User: The binder covers a patch of helix, strand and loop on a DUF2787 domain-containing protein from Vibrio.

Target sequence: MPTLNFTSTSLPVSKQCHQLLSEHCQTLLTLNSLEATSQRLTICFRDKSYSAESGGCHPVEIGLNITNKANVTIIYITDFAYVGNHYPELKRHIDFDFSHQLYFTVEAGWQRIQPSGVDDLYRMWEQSFIKHVQNGEYDEIKAVL

Starting minibinder: MLSLEEGREIIKEFVEANRSKISPGATVTEDELNRFASKIRSMDEIQIIAFLKALLALMSQYR

How do they meet?

Reply: The binder's second and third helices lie against a hydrophobic surface formed by target Leu121, Met124 and Trp125, bordered by the acidic Asp119 and Asp120. Its tail follows the target loop from Gly56 to His58. All structures and outcomes here are computed rather than measured, with each mutation's effect inferred from how a structure prediction model rates the interface.

User: What does Leu58Val do in the binder's third helix?

Reply: It is expected to enhance affinity greatly, and this candidate becomes the working design. Leucine contacts target Ile94, Leu121 and Trp125, while valine sits against Met124 and Trp125. The shorter hydrophobic side chain probably fits this space more comfortably.

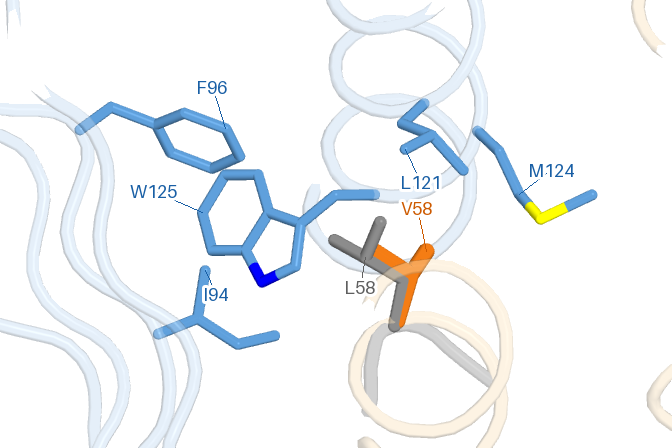
Leu58Val, with the old side chain gray, the new one orange, and target residues including Ile94, Leu121, Met124 and Trp125 blue. Each close-up shows one of several predicted models, with close polar atoms joined by dashes; the text goes by what most predictions agree on, which may be fewer bonds.

User: What about Lys39Met in the second helix?

Reply: This candidate is predicted to bind more weakly, so lysine stays. Methionine touches target Ser116 and Gly117 but gives up lysine's salt bridge to Asp120. That acidic edge seems to prefer a polar partner.

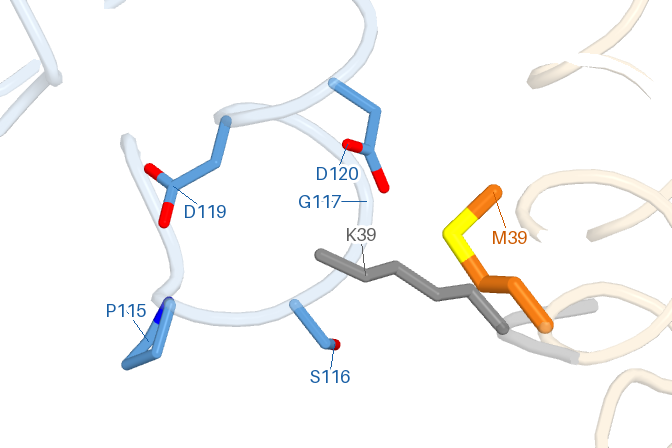
Lys39Met beside target Ser116, Gly117, Asp119 and Asp120.

User: And Phe51Gln with Val58Ile?

Reply: The pair is expected to reduce affinity sharply and is dropped. In the third helix, phenylalanine rests on target Gly117 and Leu121, whereas glutamine only grazes Tyr103 and Leu121. Isoleucine reaches more of the hydrophobic patch than valine, but binder Ala57 loses target Thr105. Either the missing ring or the added bulk could be responsible.

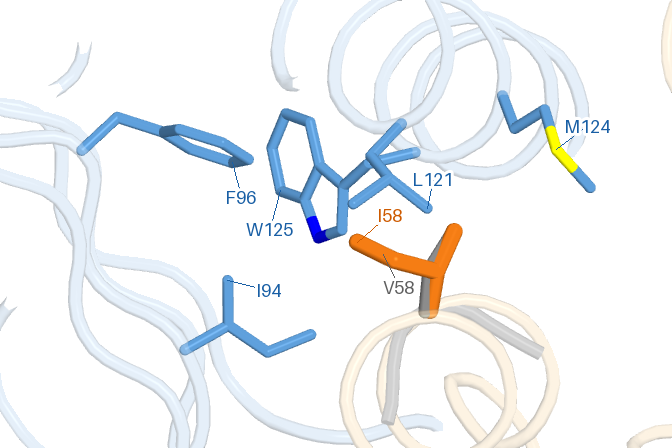
Val58Ile among target Ile94, Leu121, Met124 and Trp125.

User: How does Glu32Ser with Phe51Gln fare?

Reply: It is predicted to bind much more weakly, and neither mutation is kept. Binder position 32, in the second helix, makes only glancing contact either way. Glutamine again loses the ring's packing, while binder Phe36 leaves target Asp120 and Met124, and binder Arg35 approaches the like-charged target Arg123. Phe51Gln is a plausible cause, though it is not isolated.

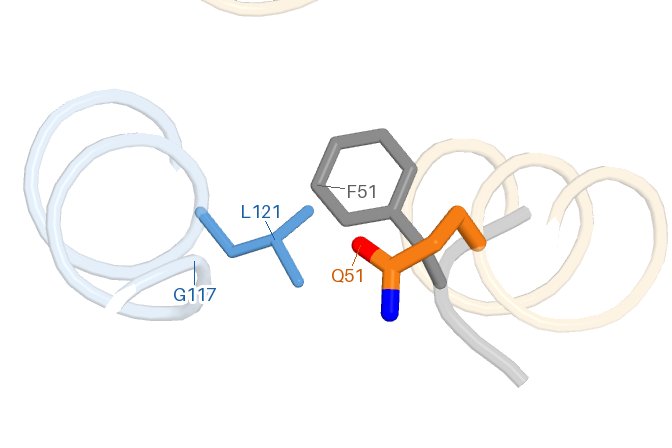
Phe51Gln near target Gly117 and Leu121.

User: What happens with Ala57Trp?

Reply: Tryptophan is expected to reduce affinity severely, so alanine remains. The small third-helix side chain fits against target Ile94 and Thr105. With tryptophan the binder cannot be placed reliably, so crowding against those strand residues is only an inference.

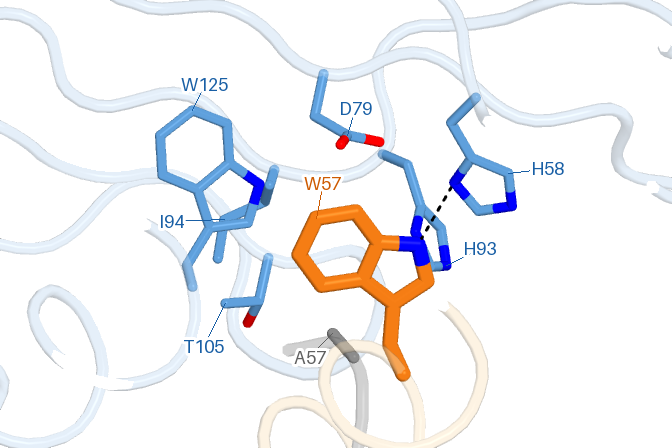
Ala57Trp with target His93, Ile94, Thr105 and Trp125.

User: And Arg35Lys in the second helix?

Reply: Predicted affinity is about the same, and the working design keeps arginine. Both side chains lie against target Asp120, but lysine lacks the salt bridge, suggesting that this bridge contributes little.

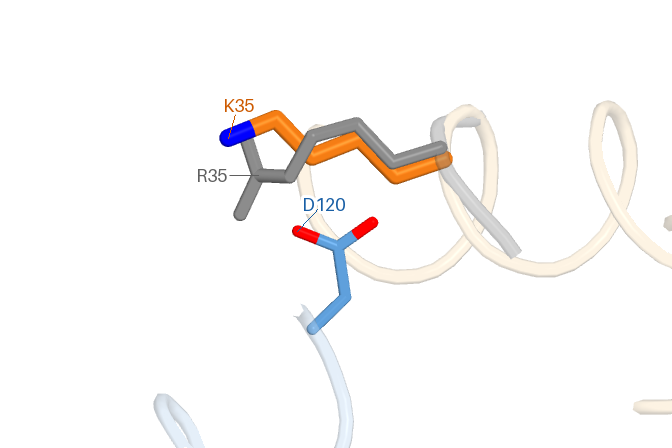
Arg35Lys next to target Asp120.

User: What does Phe51Thr do?

Reply: The candidate is predicted to bind more weakly and is set aside. Threonine makes no lasting target contact where phenylalanine covers Gly117 and Leu121. Binder Ala54 now meets target Leu121, apparently without making up for the ring's reach.

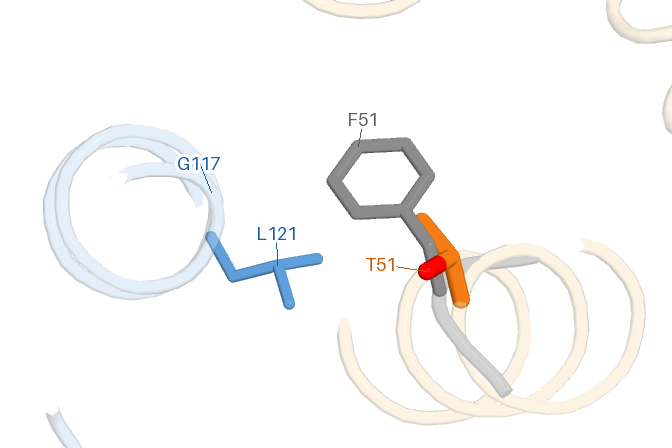
Phe51Thr opposite target Gly117 and Leu121.

User: How about Phe36Leu?

Reply: This one is predicted to bind more tightly, and it joins Leu58Val in the working design. From the second helix, phenylalanine contacts target Asp120, Leu121 and Met124, while leucine retains only Met124. Binder Ala57 also loses target Thr105. These losses do not explain the gain, though a smaller side chain might let the helices settle better.

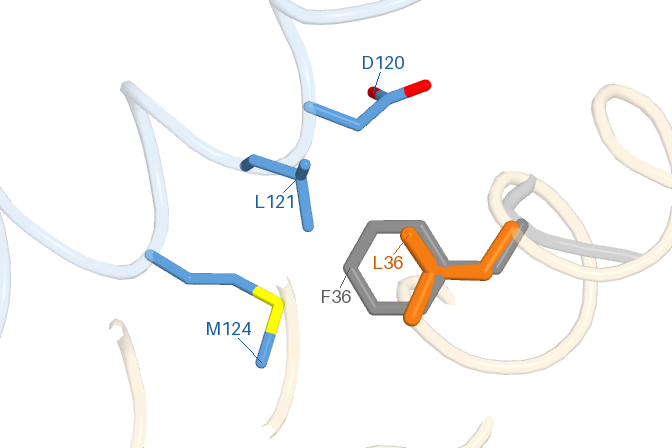
Phe36Leu by target Asp120, Leu121 and Met124.

User: What about Ala50Leu with Ala57Gly, both in the third helix?

Reply: Little change in affinity is expected, and neither is carried forward. Leucine makes firmer contact with target Ala108, while glycine only brushes Ile94, where alanine rests. Binder Val58 picks up that Ile94 contact, and binder Gln61 loses its hydrogen bond to the backbone of target Trp125. Gains and losses may cancel.

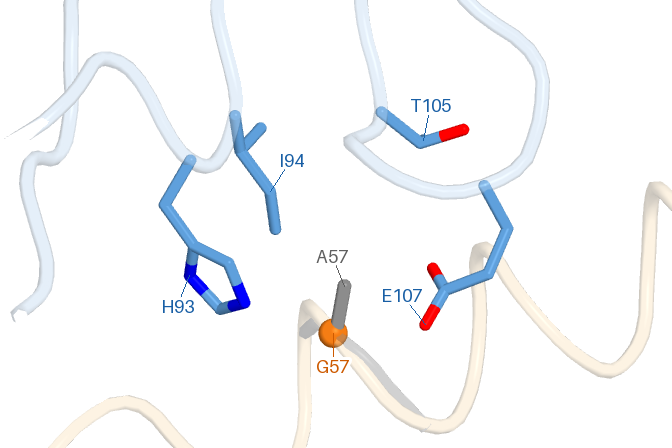
Ala57Gly near target His93, Ile94 and Thr105.

User: And Lys39Asn?

Reply: It is predicted to bind about as tightly, so lysine stays. Asparagine keeps the contact with target Gly117 and replaces salt bridges to Asp119 and Asp120 with a hydrogen bond to Asp120. Set beside methionine, this suggests that a polar interaction matters more here than a positive charge.

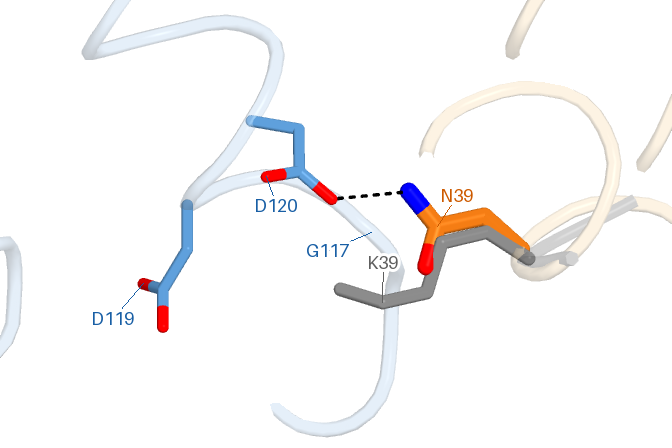
Lys39Asn alongside target Gly117, Asp119 and Asp120.

User: What does Glu32Gln change?

Reply: Expected affinity is essentially unchanged, and glutamate is retained. Both residues lean on target Met124. The amide adds a hydrogen bond to target Gln127 and binder Ala57 regains target Thr105, with no evident benefit.

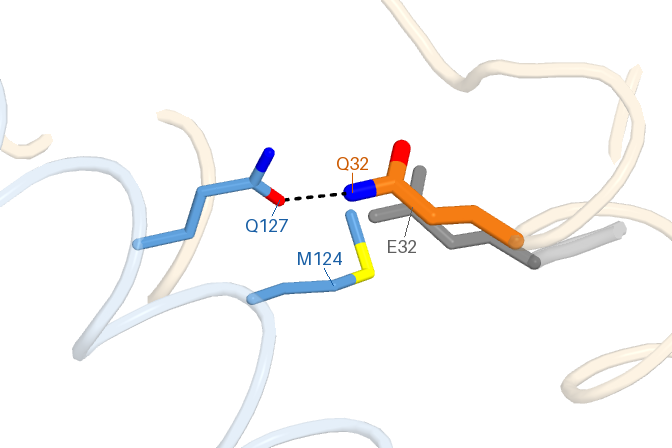
Glu32Gln with target Met124 and Gln127.

User: How does Val58Asn fare?

Reply: It is expected to reduce affinity drastically and is discarded. Valine nestles among target Leu121, Met124 and Trp125, whereas the asparagine candidate has no dependable modelled placement. Burying an amide there would probably strip away its water without supplying replacement hydrogen bonds.

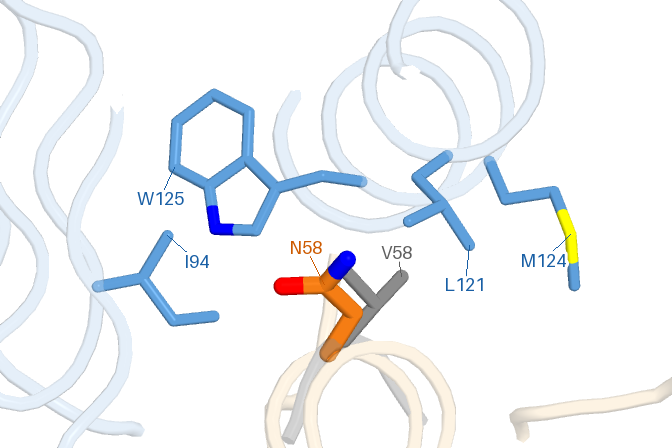
Val58Asn, laid onto the earlier design's pose, among target Ile94, Leu121, Met124 and Trp125.

User: What about Phe51Tyr with Met59Tyr?

Reply: Much weaker binding is predicted, so the working design stands. Binder Tyr51 keeps target Leu121 but loses Gly117, and binder Tyr59 touches target Met124 as methionine does. Binder Arg35 also stops resting against target Asp120. The added hydroxyl at 51 or the bulk at 59 may disturb the third helix's fit.

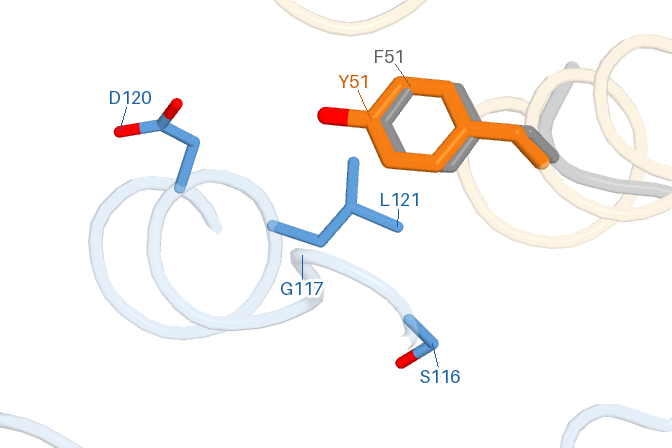
Phe51Tyr beside target Gly117, Asp120 and Leu121.

User: And Ala54Ser with Tyr62Phe?

Reply: Predicted affinity holds roughly level, and neither is adopted. Serine adds a hydrogen bond from the third helix to target Thr105. In the tail, phenylalanine keeps tyrosine's contacts with target Gly56, Cys57, His132 and Glu137, but cannot hydrogen bond to Glu137. The hydroxyl may be dispensable, or serine may offset its loss.

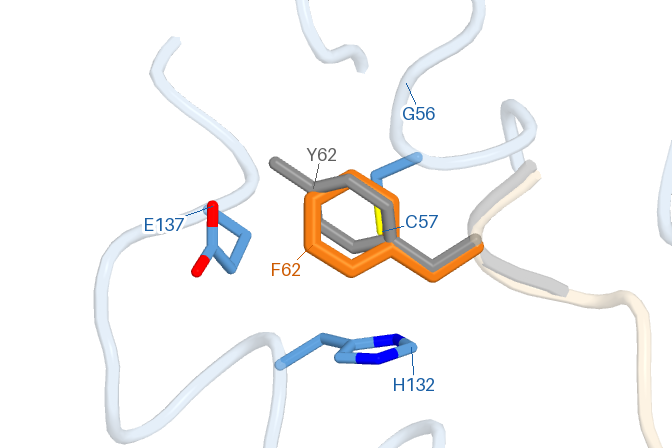
Tyr62Phe with target Gly56, Cys57, His132 and Glu137.

User: What happens with Glu32Leu and Leu55Phe?

Reply: Together they are expected to reduce affinity greatly, and both are dropped. Binder position 32 still meets target Met124, and position 55, in the third helix, still meets Leu121 and Met124. The contacts leave the result unexplained, although phenylalanine may be too bulky for this central spot.

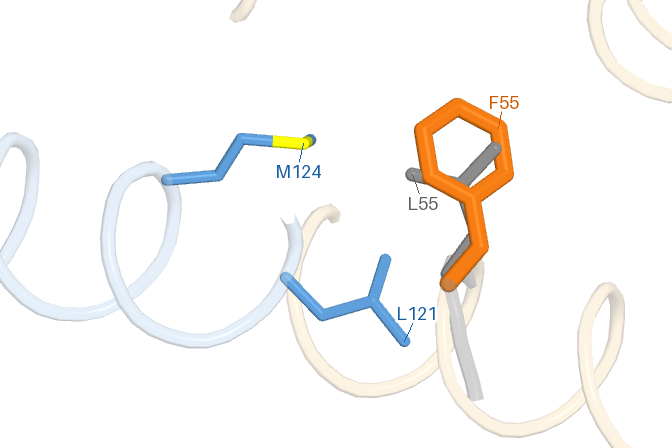
Leu55Phe against target Leu121 and Met124.

User: How about Lys39Ser with Lys53Tyr?

Reply: This candidate is predicted to bind more tightly, and both mutations enter the working design. Serine trades lysine's salt bridges for a hydrogen bond to the backbone of target Gly117. In the third helix, tyrosine lies against target Glu107, as lysine does. The short polar link or the broad ring could help, but their effects cannot be separated.

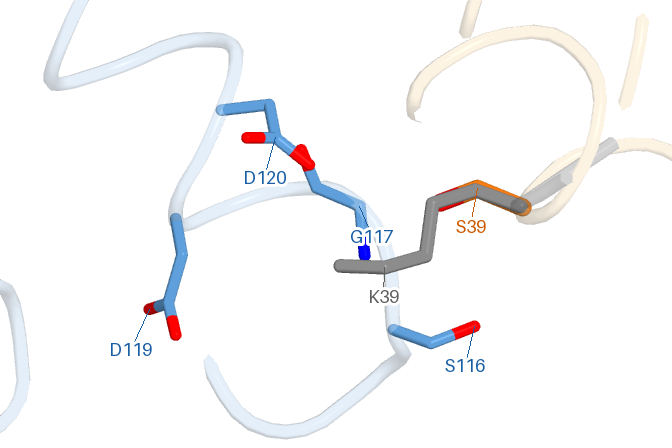
Lys39Ser near target Gly117, Asp119 and Asp120.

User: What does Val58Asn do in this working design?

Reply: Again it is predicted to bind far more weakly, so valine stays. Valine's contacts with target Leu121, Met124 and Trp125 give way to an uncertain binding arrangement. Since the side chains are similar in size, polarity is the likelier problem.

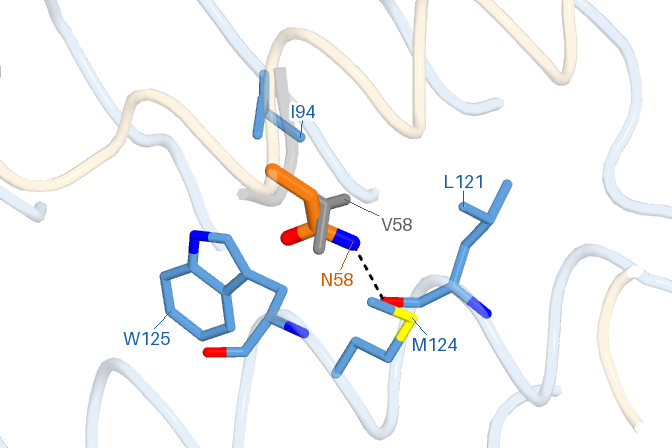
Val58Asn with target Ile94, Leu121, Met124 and Trp125.

User: And Phe51Met with Arg63Met?

Reply: A large reduction in affinity is expected, and neither is kept. Binder Met51 reaches target Leu121 but not Gly117. At the tail's end, binder Met63 preserves the backbone hydrogen bond with target Gly56 but loses the one to His58. Losing the ring fits the other results at position 51, though the tail may contribute.

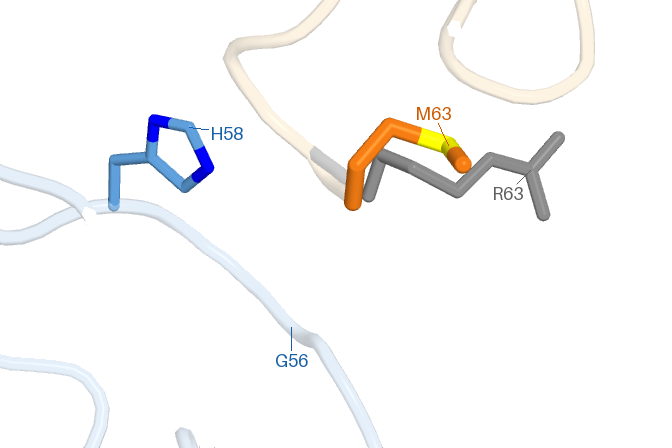
Arg63Met beside target Gly56 and His58.

User: Which design comes out best overall?

Reply: The one carrying Phe36Leu, Lys39Ser, Lys53Tyr and Leu58Val, which is predicted to bind far more tightly than the start, with a confidently modelled interface.

Its sequence: MLSLEEGREIIKEFVEANRSKISPGATVTEDELNRLASSIRSMDEIQIIAFLYALLAVMSQYR

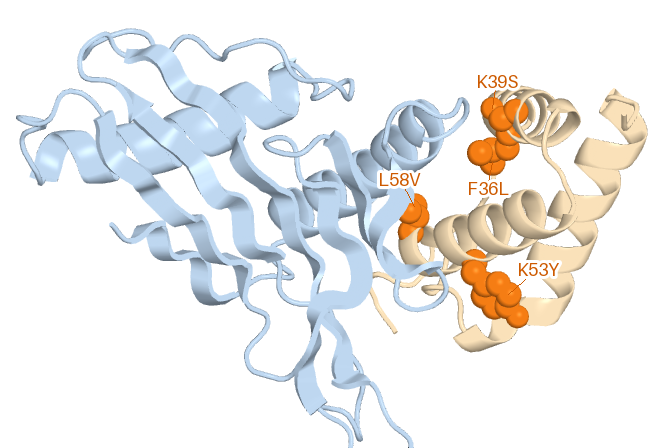
The whole final complex, with the target pale blue, the binder pale orange and the side chains that differ from the start as orange spheres.

User: What does this target want from a binder?

Reply: The predictions favor closely fitting hydrophobic side chains over target Leu121, Met124 and Trp125. On the binder, that means valine at 58, phenylalanine at 51 and leucine rather than phenylalanine at 36, with Leu55 retained and a small residue at 57. Binder position 39 suits a polar side chain, charged or not, and the best design pairs serine there with tyrosine at 53. The tail holds target Gly56 and His58 through backbone hydrogen bonds, with an aromatic ring at binder position 62 alongside.

The predictions disfavor asparagine at binder position 58, tryptophan at 57, methionine at 39 and every candidate that replaces Phe51. Aromatic rings at 55 and 59 also warrant caution, though each appears only together with another mutation.